# A minibinder against an antibiotic biosynthesis monooxygenase

The surface covered by this binder was a largely helical stretch of an antibiotic biosynthesis monooxygenase from Actinomycetota, together with the loop that followed it. It mixed exposed aromatic and aliphatic side chains with charged groups and accessible backbone.

Target sequence: MIVVTEHRAGDDFLAPATQLLEVLAAAEGFISGQVGRSPDEPDIWIVSTRWRDVGSMRRGFGSFDAKVAAAPVMLSASDRVSAYEVLVQATPGELVDRSSDRA

Starting binder, 84 residues: SLKEIKKIIKILKFMLMDEGVSLDDPEAQAFVLKDKELVEAIAKYFDDLAEYHETKSEEAYNKLRKSQDKLIKLIRKKLKEFRQ

The two are predicted to dock like this:
């Protein structure tokens, strides 16, 4: 599972977004996460996380500490869909088809 | 404002994740924003949340934990009543 949210915010976004990733990184089934900012539109940010499956993602975000840490981050989040199945994954020299459990 | 209301609903939907209740229905959202008891509990939750993020104190954290738990329970109760 991939969760990606887009945000319009100032430089004060980085601290709460980093704190959210720290909480999520302690959760079972968390794989990786990133906070990014557009170099072309520097008030546009993303928070991206990768999870083993839908269950681990829901339990990670559904924890009390994650809900507390996510609230200030979610204030600036766009209304676009944020959760995605990983259907294809590539690493250097390798491409893997990862069909969803729901598919 | 409408934008602020949308942000409130977004945070409430996220807070209810894995809690066995949903605010996806627009009629339920309108009800939650009009019910006096819920509006007061929502305001308390956001006040406690802001205080915790400003102070990071254990007292503020414990207060936030209580107001979040109370708000979740109240939403579940009120939505059950609304849908019957």
């Amino acid at each position: 599972m991939i969760v990606v949210t887009e945000h319009r915010a100032g430089d004060d976004f980085l601290a709460p977004a980093t704190q959210l990733l720290e909480v999520l990184a302690a959760a079972e089934g968390f794989i990786s996460g990133q906070v990014g900012r557009s170099p072309d539109e520097p008030d546009i940010w993303i928070v991206s996380t990768r999870w083993r499956d839908v269950g681990s993602m829901r339990r990670g975000f559904g924890s009390f500490d994650a809900k507390v840490a996510a609230a200030p981050v979610m204030l600036s989040a766009s209304d676009r869909v944020s959760a995605y199945e990983v259907l294809v994954q590539a690493t250097p020299g390798e491409l893997v088809d990862r069909s969803s459990d729901r598919a | 404002s409408l934008k602020e209301i949308k942000k409130i609903i977004k945070i409430l939907k996220f807070m209810l994740m894995d809690e066995g209740v949903s605010l996806d229905d627009p009629e339920a959202q309108a009800f939650v924003l009009k019910d006096k008891e819920l509006v007061e509990a929502i305001a308390k939750y956001f006040d406690d949340l802001a205080e915790y993020h400003e102070t990071k104190s254990e007292e503020a954290y414990n207060k936030l934990r209580k107001s979040q738990d109370k708000l979740i329970k109240l939403i579940r109760k009120k939505l059950k009543e609304f849908r019957q």

All structures and binding effects here were computed, and would need experiments to confirm them. Each mutant was made from the best design so far, called the template, and compared with it. Mutations always refer to the binder.

## Around the loop after helix 1

The first mutant combined M17Q and L64Y. Loop residue M17 had touched target R58 and F61 and hydrogen-bonded through its backbone to target K67, while L64, in helix 4, lay against target V68. The model expected binding to fall sharply. It could not place this binder reliably, so the contacts offered no explanation.

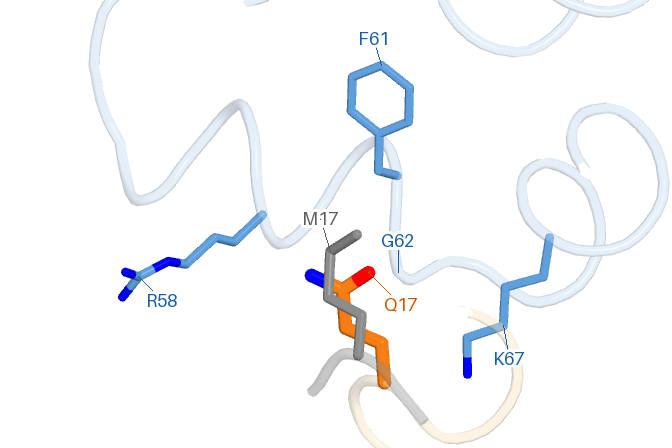
M17Q near target R58, F61, G62 and K67, with the old side chain gray, the new one orange and target residues blue. Here and below, any dashes link polar atoms that lie close in one sampled model; some don't hold up in repeat predictions, and the text doesn't count them.

Next, M17I changed the same loop residue, along with Y61R in helix 4, where the tyrosine had rested on target F64. The predicted interface was better, and this mutant became the template. I17 stayed against target F61, while R61 kept the F64 contact and added a salt bridge to target D65. Binder D18 also gained a contact with target G62 and a salt bridge to K67. The new charge pairs plausibly helped, though neither mutation was tested alone.

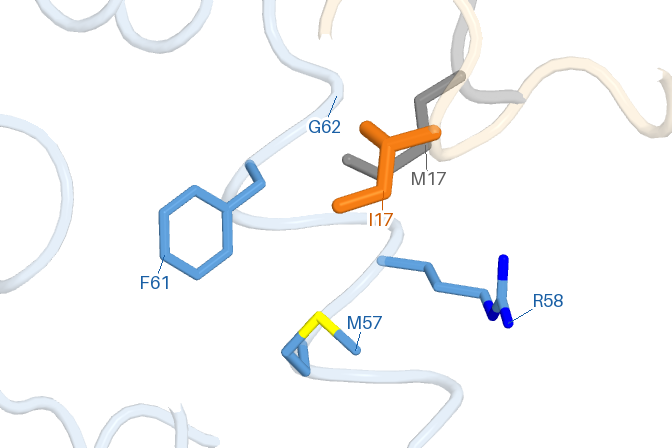
M17I beside target M57, R58, F61 and G62.

M15K and I17F replaced the last helix 1 contact, a backbone hydrogen bond to target K67, and the isoleucine on target F61. Predicted association was strongly disfavored relative to the template. No dependable binding geometry emerged. Repulsion from K67 or crowding by the new ring were both conceivable.

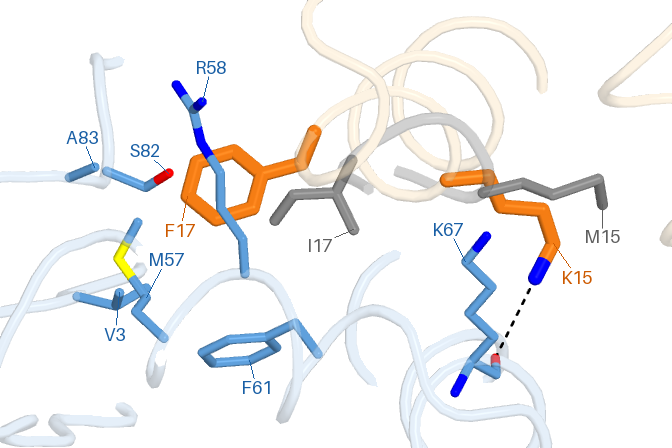
I17F and M15K, with target M57, R58, F61 and K67 among the surrounding residues.

K10Q was paired with I17A. In helix 1, K10 had hydrogen-bonded to the backbone of target A77 and formed a salt bridge with D79; I17 had touched target F61. Binding was expected to drop steeply. Q10 bonded to the target backbone at A77 and S78 without the salt bridge, and A17 made no lasting contact. Alanine was probably too short to cover F61.

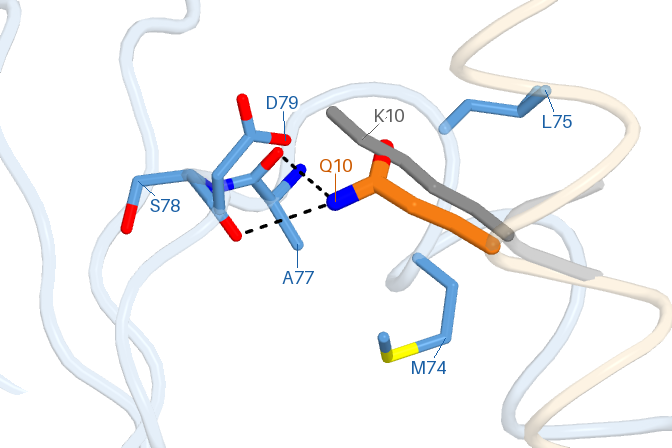
K10Q beside target M74, L75, A77, S78 and D79.

## Helix 4 and the end of helix 1

R61W and L64I altered the arginine that touched target F64 and paired with D65, and the leucine lying across target F64 and V68. The modelled interface was worse than the template's. W61 leaned on target D65 and V68 but could not form a salt bridge, and I64 only grazed V68. Binder I17 gained contacts, but D18 lost its hold on target G62 and K67. The missing charge pairs and thinner coverage of F64 likely outweighed the gains.

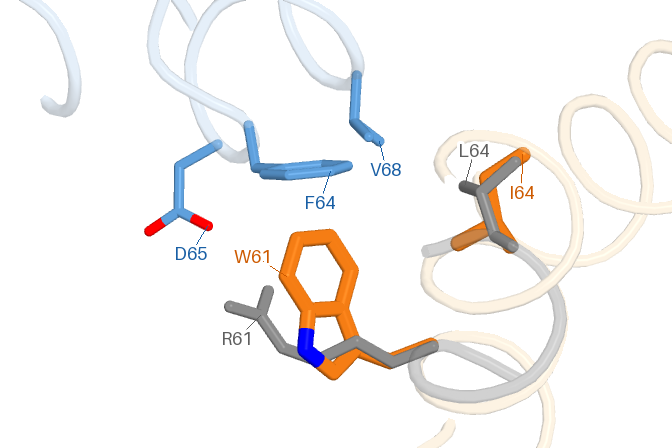
R61W and L64I facing target F64, D65 and V68.

F14V came with L64E. F14, in helix 1, had touched target F61, K67, A70 and M74, and L64 had covered target F64 and V68. The computed association was strongly disfavored. The binder's position was uncertain, but shrinking one nonpolar contact and charging another could each have been costly.

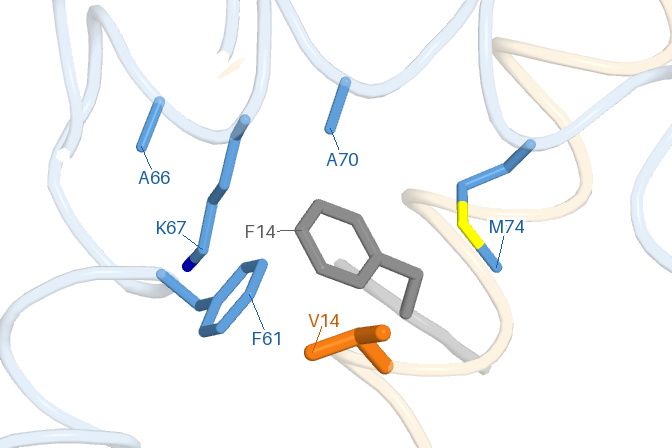
F14V, laid onto the earlier design's pose, near target F61, K67, A70 and M74.

R61K and R65D changed helix 4 arginines that both touched target F64, with R61 also pairing with target D65. The model expected much weaker binding. K61 touched target V68 and formed no salt bridge, while the new aspartate remained against F64. Losing the charge pair and adding an acid near the target's own D65 may both have hurt.

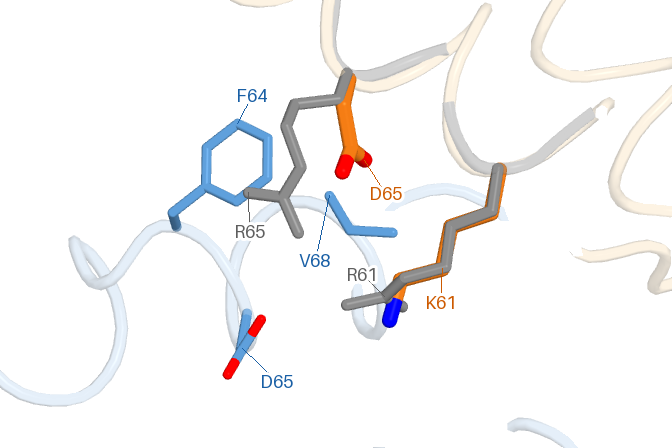
R61K and R65D by target F64, D65 and V68, with the old binder laid onto the new pose.

M15Y and I17L revisited the backbone bond to target K67 and the contact with target F61. The predicted interface was far worse. Y15 touched K67 and bonded to its backbone, and binder I72 also reached it, but L17 left F61 and merely brushed target R58. The salt bridges from binder K10 to target D79 and binder E19 to target K67 disappeared, as did F14's contact with K67. This suggested a wider shift, which either mutation could have caused.

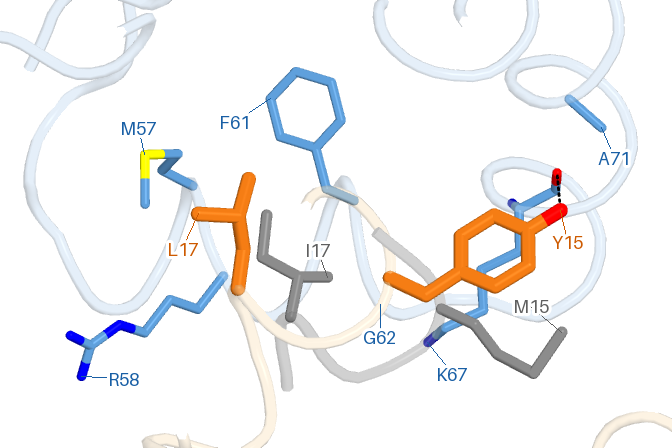
I17L and M15Y near target M57, R58, F61, G62, K67 and A71.

## Around target V68 to D79

K10N alone replaced the lysine that bonded to the target's A77 backbone and paired with D79. Association was predicted to be favored, and this mutant became the template. N10 hydrogen-bonded to the backbone of target L75 and A77 and nestled against L75. The gain came despite losing the salt bridge and F14's contacts with target K67 and A70. A short amide apparently suited this exposed backbone better than a long, flexible lysine.

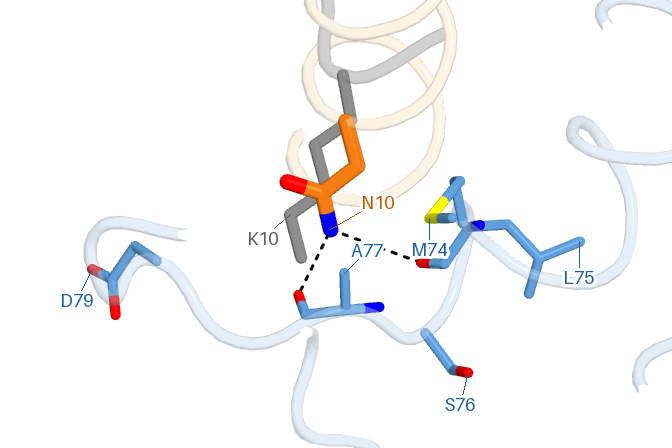
K10N beside target M74, L75, S76, A77 and D79.

L64W, also made alone, enlarged the leucine on target F64 and V68. The model expected binding to fall greatly. It found no convincing arrangement for the complex. Tryptophan was probably too bulky here, which would also fit the earlier mutant containing L64Y.

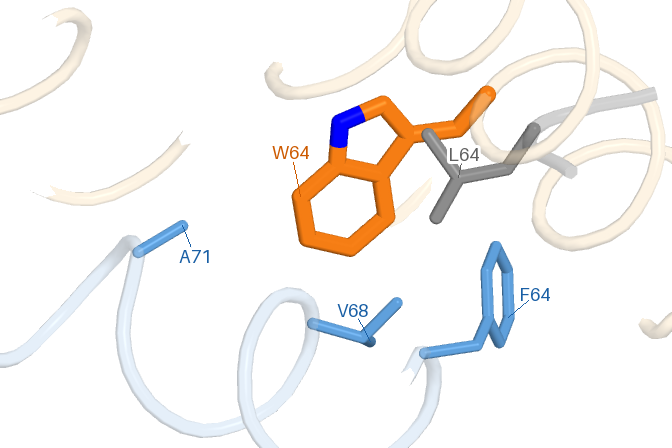
L64W facing target F64, V68 and A71.

I11V and H53L changed a helix 1 residue on target A71 and L75 and a helix 3 residue then touching target P72. The modelled interface improved, and the template now carried both mutations. Each new side chain kept its predecessor's partners, while N10 lost its links to target L75. The contacts did not explain the gain, although leucine may have suited the nonpolar proline ring better than histidine did.

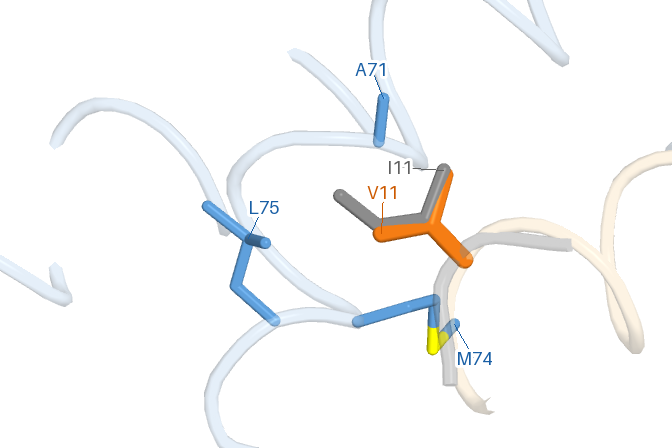
I11V against target A71, M74 and L75.

## Helix 3, helix 1 and the adjoining loop

D18T was combined with F46V. Loop residue D18 had touched target R58 and G62 and paired with K67; F46, in helix 3, had only skimmed target L75. Predicted association was heavily disfavored. T18 touched target F61 instead, and V46 made no persistent contact. Binder V11 gained target M74 and F14 traded T5 for F61 and A70, while M15 lost its bond to K67 and I17 left M57. The weakened hold on K67 was a likely cause, though F46 may also have supported the binder's fold.

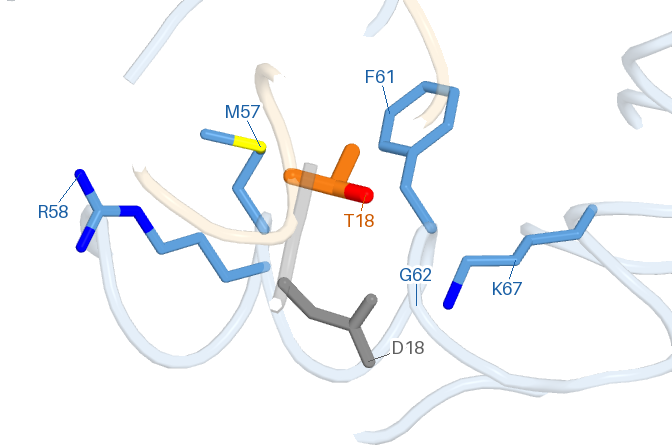
D18T among target M57, R58, F61, G62 and K67.

F14M and D25E replaced the phenylalanine, by then against target T5 and M74, and a loop aspartate with no regular target partner. The model expected binding to hold about level, and the template was retained. M14 touched target F61 and M74, binder N10 and V11 also reached M74, and E25 stayed uninvolved. A sizeable nonpolar side chain seemed sufficient at position 14, even without a ring.

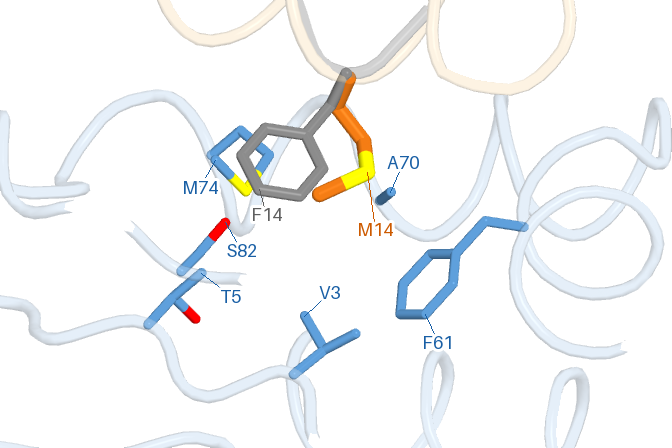
F14M near target V3, T5, F61, A70, M74 and S82.

L49R and R65M altered the helix 3 contact with target A71 and a helix 4 contact with target F64. The computed interface was much worse. Both new residues kept those partners, but binder L64 lost target V68. A charge placed against nonpolar A71 may have been costly, though the effect of R65M could not be separated.

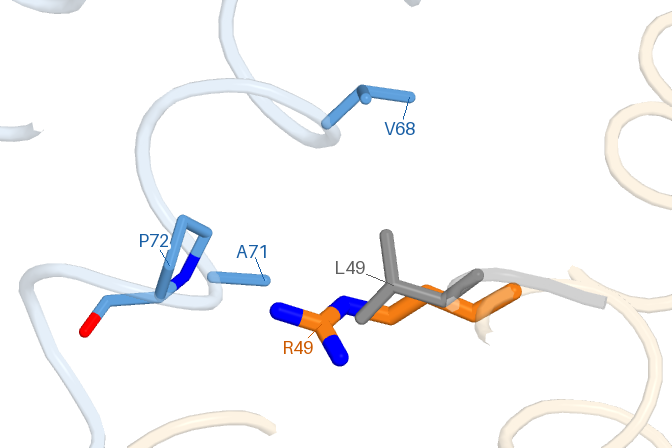
L49R beside target V68, A71 and P72.

V11D and F46D changed the valine on target A71 and L75 and the phenylalanine just within reach of L75. Association was predicted to be far less favorable. D11 scarcely reached A71 and D46 had no stable target contact, although binder F14 gained target F61. This nonpolar patch probably offered nothing to repay stripping water from a carboxylate.

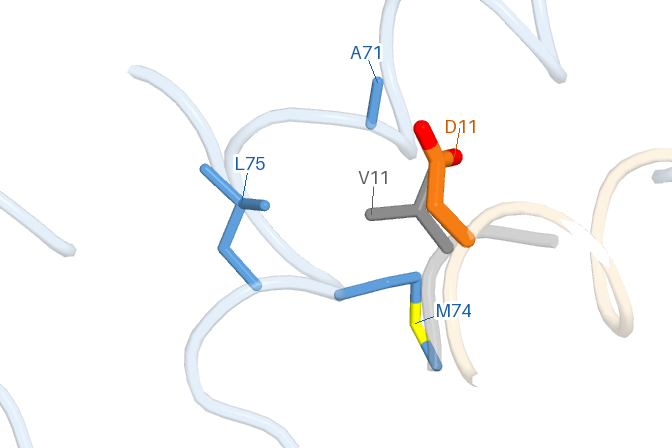
V11D facing target A71, M74 and L75.

D18Y and Y45W replaced the aspartate that touched target R58 and G62 and paired with K67, and a helix 3 tyrosine at the fringe of target A71. Binding was expected to fall. Y18 retained only R58, and W45 made no sustained contact. Binder I17 lost target M57 and F61, while F14 moved from T5 to F61, K67 and A70. As with D18T, the lost salt bridge was a plausible contributor.

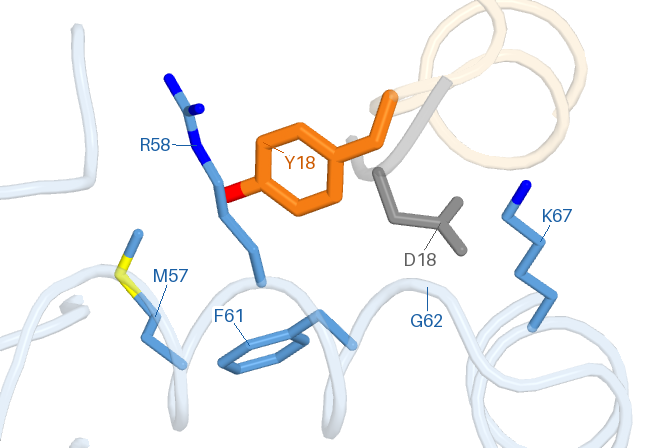
D18Y among target M57, R58, F61, G62 and K67.

## The interface as a whole

The best design carried K10N, I11V, M17I, H53L and Y61R. Its interface was modelled with confidence, and its predicted binding was far better than that of the starting binder.

Final sequence: SLKEIKKIINVLKFMLIDEGVSLDDPEAQAFVLKDKELVEAIAKYFDDLAEYLETKSEEARNKLRKSQDKLIKLIRKKLKEFRQ

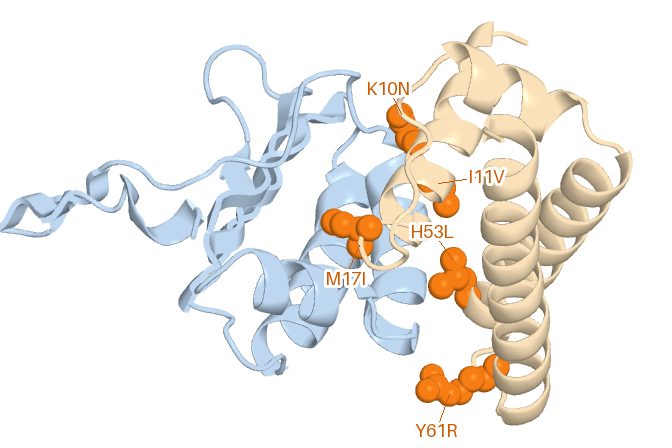
The final complex, with the target pale blue, the binder pale orange and side chains that differ from the start as orange spheres.

The predictions favored nonpolar coverage of the target's helical face. On the binder, this meant valine at 11 and leucine at 49 around target A71 and L75, phenylalanine or methionine at 14 on M74, isoleucine at 17 on M57 and F61, leucine at 53 on P72, and leucine at 64 on F64 and V68.

Around these, they favored specific polar partners: binder N10 for the target backbone at A77, R61 for target D65, and D18 and E19 for target K67. Mutants that put charges on the nonpolar patches, removed D18 or R61, or enlarged L64 all had weaker predicted binding. Most of that evidence came from paired mutations, and only the preference for asparagine over lysine at 10 and the penalty for tryptophan at 64 were isolated.